# Side-chain chemistry of a minibinder against an Aspergillus acyl-CoA binding protein

A surface that mixes aromatic rings with polar and charged groups poses a chemical problem: a binder must shield the rings from water without stranding groups that need a partner. The site studied here, on the Aspergillus acyl-CoA binding protein family member AFUA_2G11060, presented such a mixture. No laboratory measurements were made; all structures and outcomes were computed.

The target sequence was: MSVPTFTAALTASQNKEKYSAKVQELAAAINADALSSAIEAILSGGDDATVSDAEQSKALTAGFEYATELVKELKSSPGNDDKLKLYAFFKRSKNEEPAAPGAFSFEAKYKYNAWKEIKDISQQRAQALYIQKVNALLESIGTN

The starting 64-residue helical binder was: SLSPEAREMLRKFIEALRHMERTGKVDIEEAMKQFRFLHSMAKTEELKRELLRALIEFERRQAQ

Each mutant was made from and compared with the parent, the best design up to that point. Substitutions always refer to the binder, and residues numbered 80 or above belong to the target.

## The aromatic patch and its rim

The first mutant was Q34I+F37N. Binder Q34 had hydrogen-bonded to the backbone of target F104 and F106, while F37 lay against F106, E107 and Y110. Introduced into this binder, the pair was a large setback for predicted binding, and no reliable complex emerged. Isoleucine cannot form side-chain hydrogen bonds and asparagine offers little nonpolar surface, so either could have been responsible.

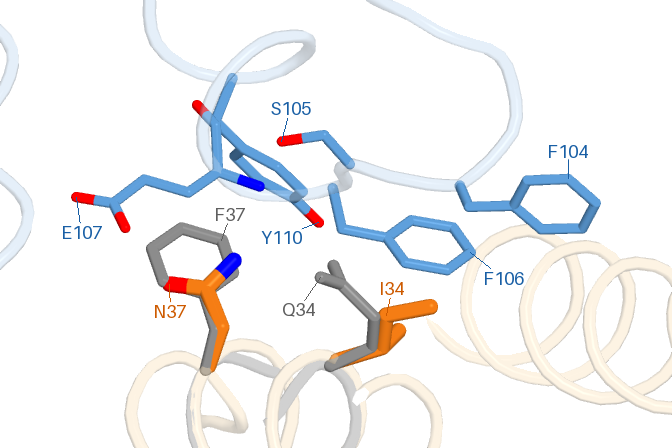
Q34I+F37N laid onto the parent's pose near target F104, S105, F106, E107 and Y110, with old side chains gray, new ones orange and target residues blue. These views use one predicted model apiece and draw its polar contacts as dashes; the discussion ignores those that don't recur across predictions.

In E30Y+F37Y+K43P, E30 had grazed target F104, F37 had met F106, E107 and Y110, and K43 had formed a salt bridge with D81. Relative to the parent, this mutant was predicted to bind worse. Y30 packed against F104 and hydrogen-bonded to its backbone, and Y37 kept the old ring's partners, but the salt bridge vanished and Q34 left S105. These losses, or the added hydroxyl at 37, may have outweighed the new contacts.

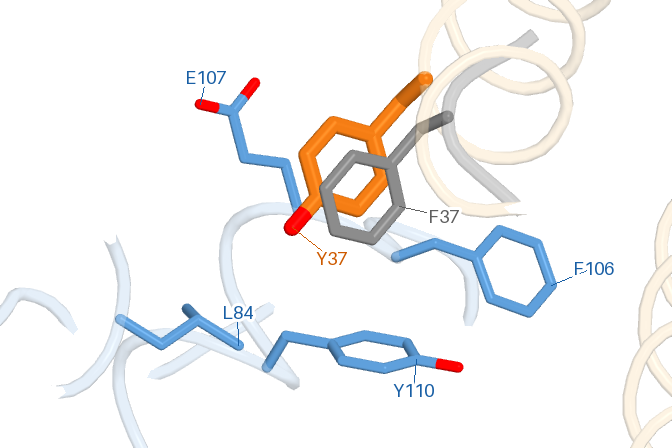
F37Y beside target L84, F106, E107 and Y110.

K12E+E15A+E50R changed a lysine resting on target F106 and two glutamates without persistent target contacts. Its modelled affinity increased, and it became the parent. E12 still rested on F106, while A15 and R50 found no partner. The contacts did not explain the gain, although charge redistribution or alanine's helix preference may have helped.

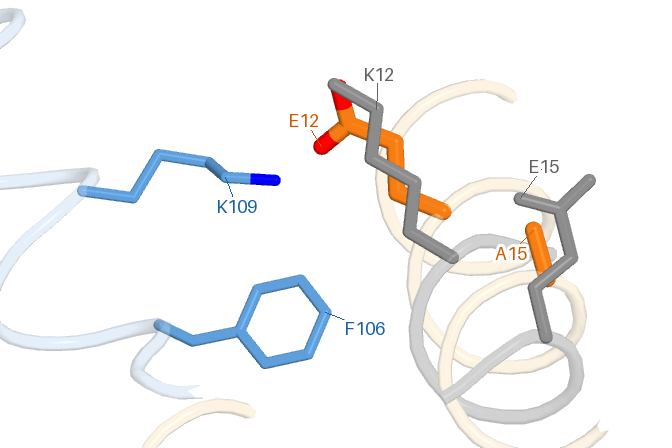
K12E+E15A near target F106 and K109.

E30V+F37I replaced the glutamate bordering target F104 and the ring facing F106, E107 and Y110. Predicted affinity was greatly reduced, and the binder could not be placed with confidence. Both new residues are beta-branched, which may have weakened helix 2, and isoleucine lacks a flat aromatic face.

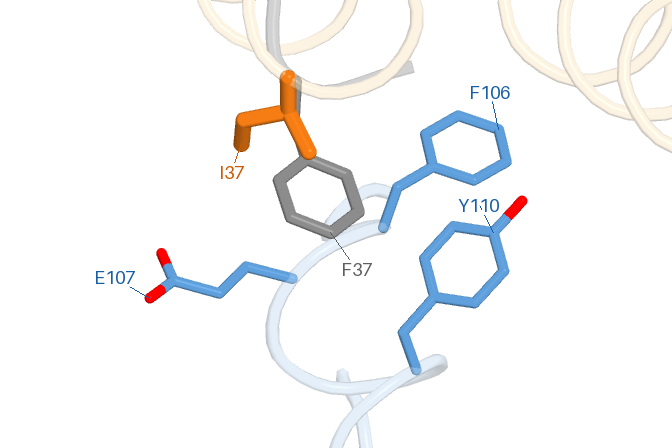
F37I with target F106, E107 and Y110.

M9L+K43N altered a methionine that brushed target Y110 and the lysine paired with D81. In a word, the prediction was worse. L9 gained contact with F106, but N43 engaged nothing steadily. As with K43P, losing the charge pair was a plausible cause, though neither mutant isolated it.

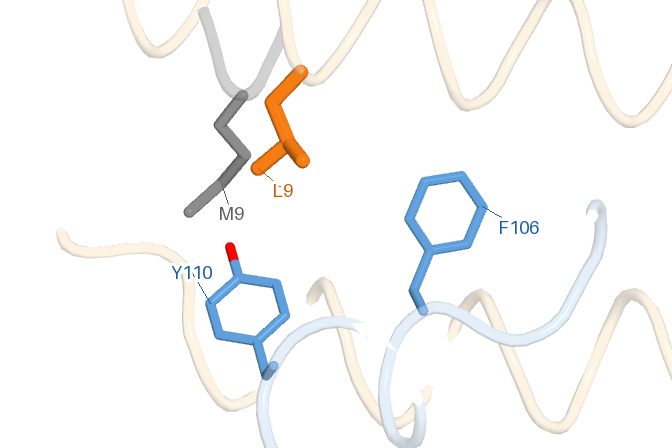
M9L near target F106 and Y110.

## The binding face of helices 1 and 2

M9Q+M41P changed M9, at the edge of target Y110, and M41, which lay against N80, L84 and Y110. The pair was a severe setback for computed binding and left no credible bound arrangement. Proline lacks the backbone hydrogen that a helix uses, so it may have distorted helix 2 besides removing methionine's packing.

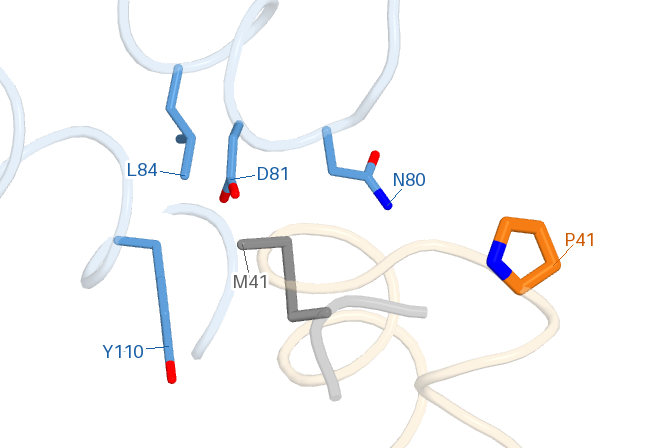
M41P laid onto the parent's pose beside target N80, D81, L84 and Y110.

In M20F+L38H, M20 had contacted target F104, and L38 had contacted F106 and Y110. Relative to the parent, the mutant was expected to bind far worse. Its placement was uncertain; a polar histidine may have suited the target's rings poorly, or F20 may have crowded F104.

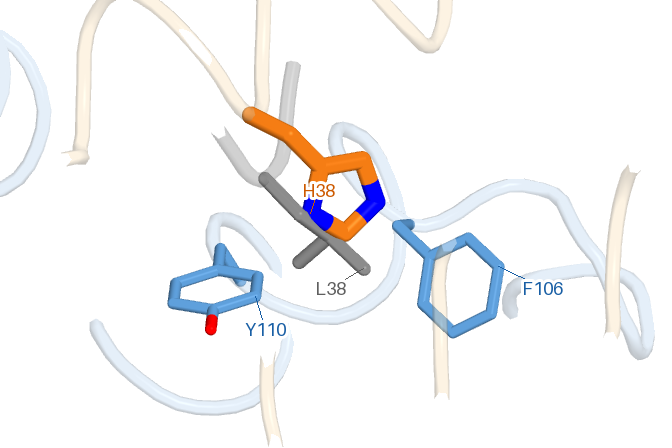
L38H with target F106 and Y110.

E12F+F37K replaced two neighbours of target F106, of which F37 also reached E107 and Y110. Modelled affinity fell far below the parent's, with no dependable complex. Lysine might in principle pair with E107, but apparently neither that possibility nor a new ring at 12 made up for the ring lost at 37.

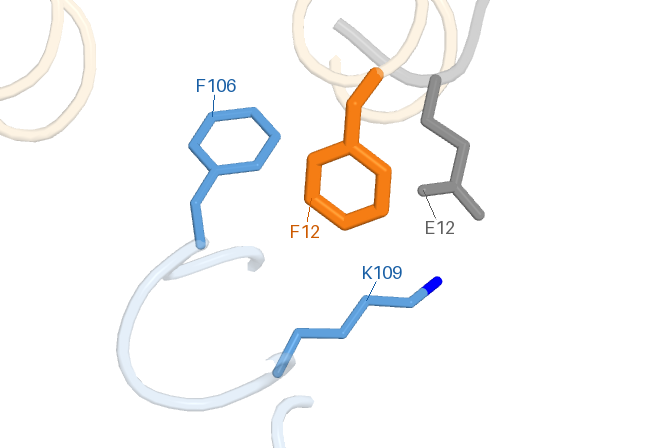
E12F near target F106 and K109.

M20L+F37M exchanged a contact with target F104, and the ring spanning F106, E107 and Y110, for other nonpolar residues. Predicted affinity was sharply reduced, and the binding mode was unresolved. Hydrophobicity alone seemed insufficient at 37, although M20L could have contributed.

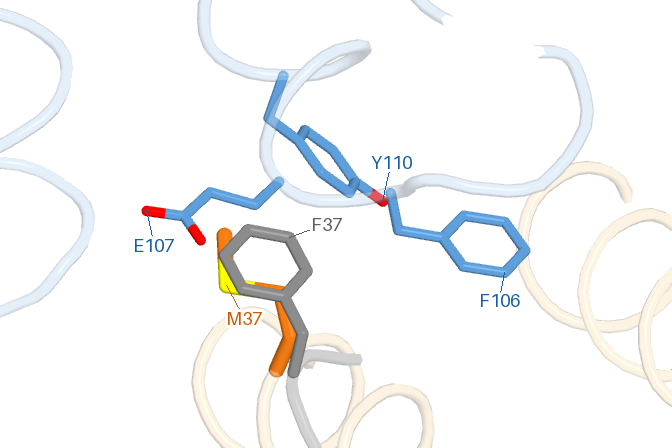
F37M beside target F106, E107 and Y110.

H19I+F37Q replaced the same ring along with a histidine lying on target F104. The computed verdict was, in short, much worse. No trustworthy contacts could be assigned, but both substitutions removed flat rings that had probably complemented the target's own.

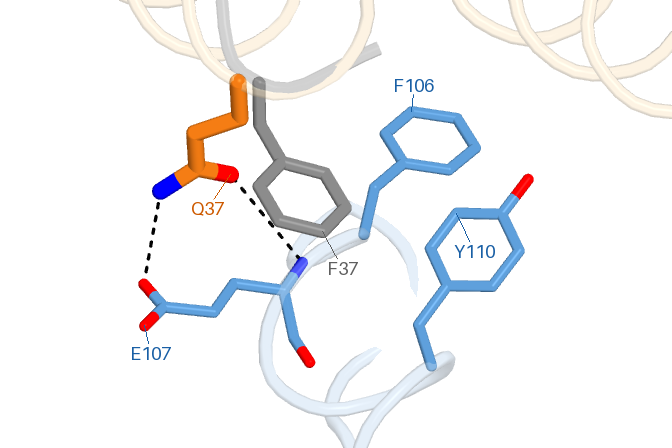
F37Q beside target F106, E107 and Y110.

E12L+A16L+L38R changed residues surrounding target F106, with A16 also touching F104 and L38 touching Y110. Together they were a major setback for predicted binding, giving no convincing complex. Burying arginine's charge would probably have been costly, though the two leucines might also have disturbed the fit.

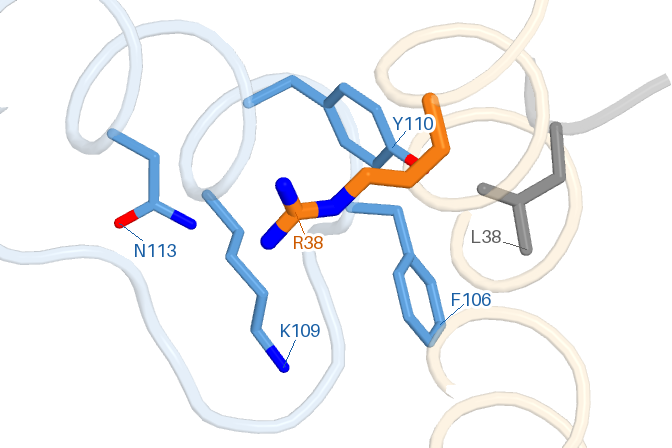
L38R laid onto the parent's pose near target F106, K109, Y110 and N113.

In F37L+M41R, the original residues had shared target Y110, with F37 extending to F106 and E107, and M41 to N80 and L84. The mutant was predicted to bind far worse than the parent and had no well-defined position. A smaller side chain next to a new charge plausibly broke up the nonpolar strip along helix 2.

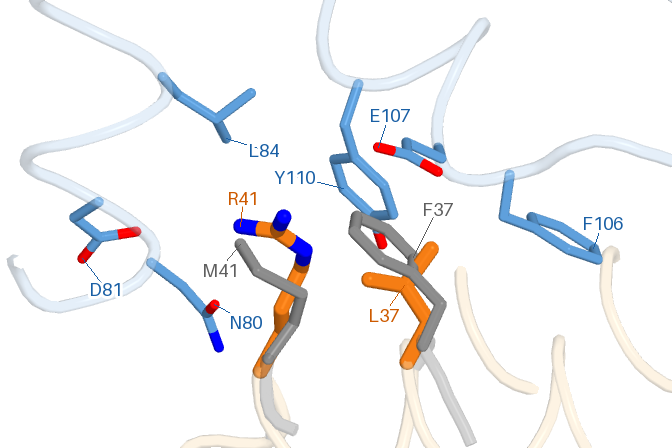
F37L+M41R with target N80, D81, L84, F106, E107 and Y110.

## The surroundings of target F104 and F106

A16M+M20A moved a methionine one turn along helix 1; A16 had touched target F104 and F106, and M20 had touched F104. Computed affinity rose above the parent's, and both substitutions were carried forward. M16 contacted both rings, A20 withdrew from the interface, and Q34 stopped packing against F104 and S105. Methionine may have filled the space better from 16, with alanine at 20 making room.

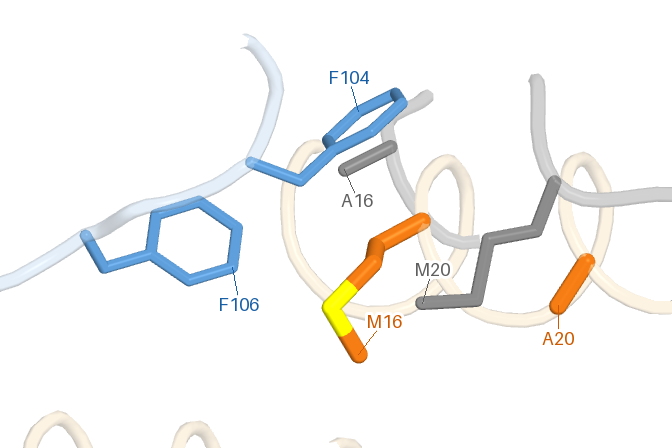
A16M+M20A near target F104 and F106.

M16S+L38W replaced that methionine and the leucine adjoining target F106. Expected affinity was greatly reduced, and no reliable pose was found. Serine probably left the rings less covered, while tryptophan may have been too bulky.

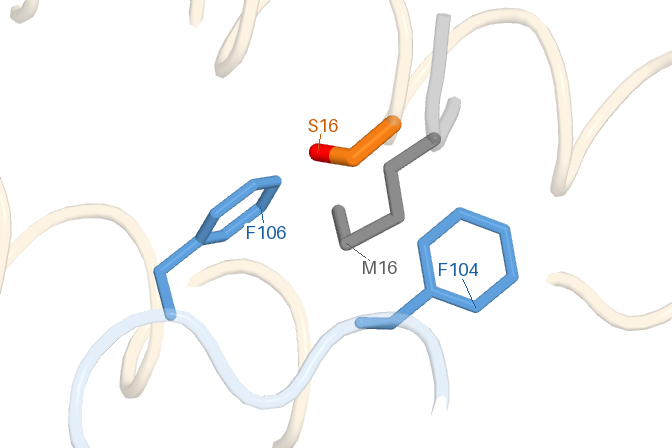
M16S with target F104 and F106.

F37R+M41V returned to the helix 2 pair that covered target N80, L84, F106, E107 and Y110. Put briefly, predicted binding was far worse. The complex was too uncertain to inspect, but arginine brought charge to the aromatic patch, and valine probably lacked methionine's reach.

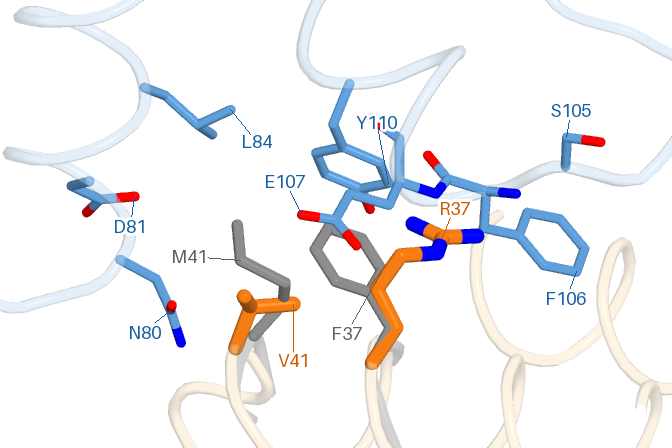
F37R+M41V laid onto the parent's pose near target N80, D81, L84, F106, E107 and Y110.

H19F+L38I+K43R altered the partners of target F104, F106 and D81, respectively. Introduced together, these were a large setback for modelled binding. Each new residue kept its partner, and R43 preserved the salt bridge, so the contacts did not explain the loss. Finer differences in shape may have mattered.

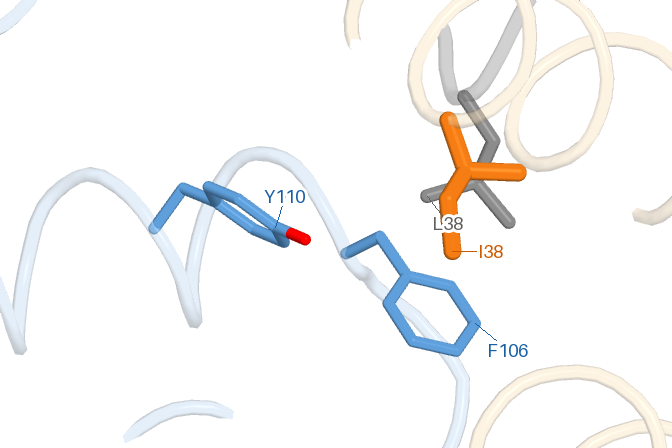
L38I beside target F106 and Y110.

## The target loop and the binder's periphery

L17F+E30F changed two residues that had no persistent target contact in this parent. The mutant was predicted to bind better and became the new parent. F30 lay against target F104, F17 stayed off the interface, and M16 lost contact with F106. Aromatic packing on the loop was a likely benefit, although F17 could have helped within the binder's fold.

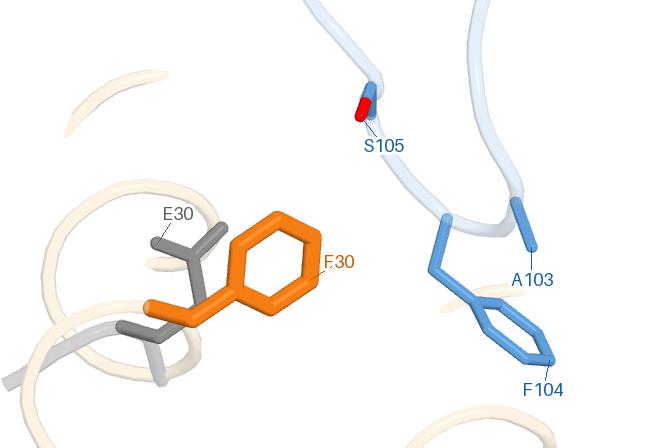
E30F near target A103, F104 and S105.

A6E+F17L+F30R changed two residues outside the interface and the ring resting on target F104. Computed affinity decreased steeply relative to the parent. R30 hydrogen-bonded to S105 and the backbone of A103. Binder M9, A15 and M16 gained contacts with Y110, F104 and F106, respectively, while S40 lost its backbone hydrogen bond to N80. The new polar bonds may have been poor compensation for aromatic packing, though the other substitutions could also have mattered.

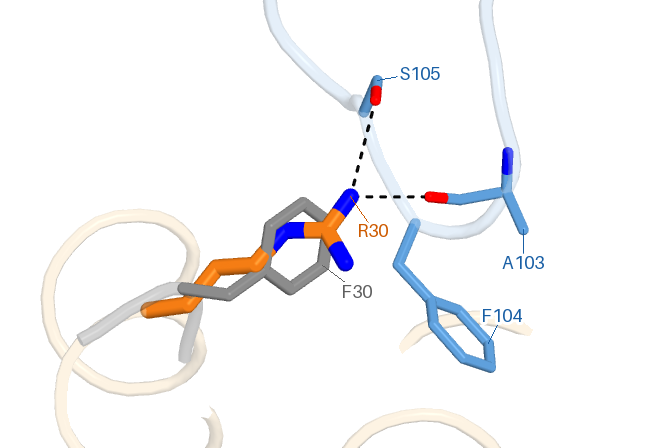
F30R with target A103, F104 and S105.

In E12Q+F30V+L38T, E12 had touched target F106 and by now formed a salt bridge with K109, while F30 had covered F104 and L38 had met F106. Predicted affinity was much reduced, with no secure placement on the target. Removing a charge and shrinking two nonpolar side chains probably weakened several parts of the interface at once.

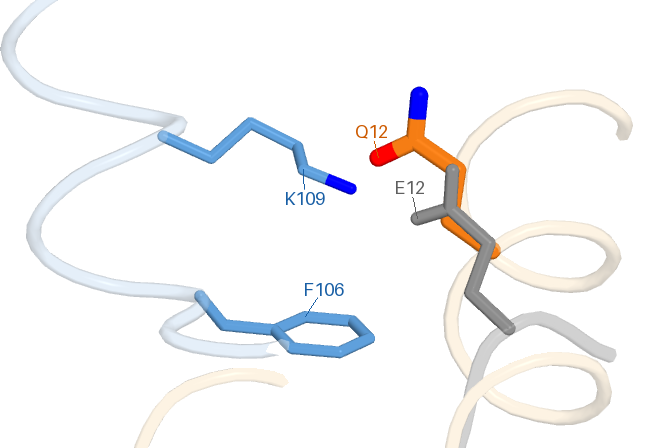
E12Q near target F106 and K109.

## The interface as a whole

The best design carried K12E+E15A+A16M+L17F+M20A+E30F+E50R. It was predicted to bind far better than the starting design, and its interface was modelled with confidence.

Its sequence was: SLSPEAREMLREFIAMFRHAERTGKVDIEFAMKQFRFLHSMAKTEELKRRLLRALIEFERRQAQ

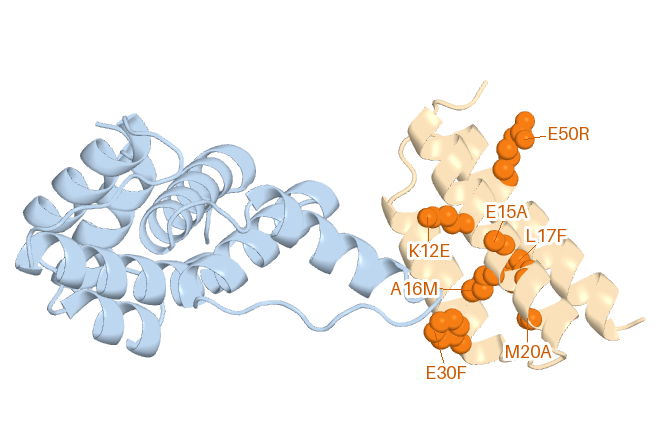
The final complex, with the target pale blue, the binder pale orange and side chains that differ from the start as orange spheres.

The predictions favored a binder that closely enclosed the target's aromatic rings. Binder M16, H19 and F30 surrounded target F104, suggesting a flexible nonpolar residue at 16, paired with a small one at 20, and rings at 19 and 30. Phenylalanine at 37 and leucine at 38 met F106, while F37 and the long M41 covered Y110. Polar contacts framed this core: the Q34 amide with the F106 backbone, S40 with N80, acidic E12 with K109, and basic K43 with D81.

The predictions disfavored mutants with charged or polar residues at 37 and 38, proline, arginine or valine at 41, or no positive charge at 43. Every mutant that replaced F37, L38, M41 or K43 fared worse, even when the replacement was conservative. Because substitutions always came in groups, these preferences remained inferences, but they favored preserving that face of helix 2 and its adjoining lysine while refining the nonpolar packing around target F104.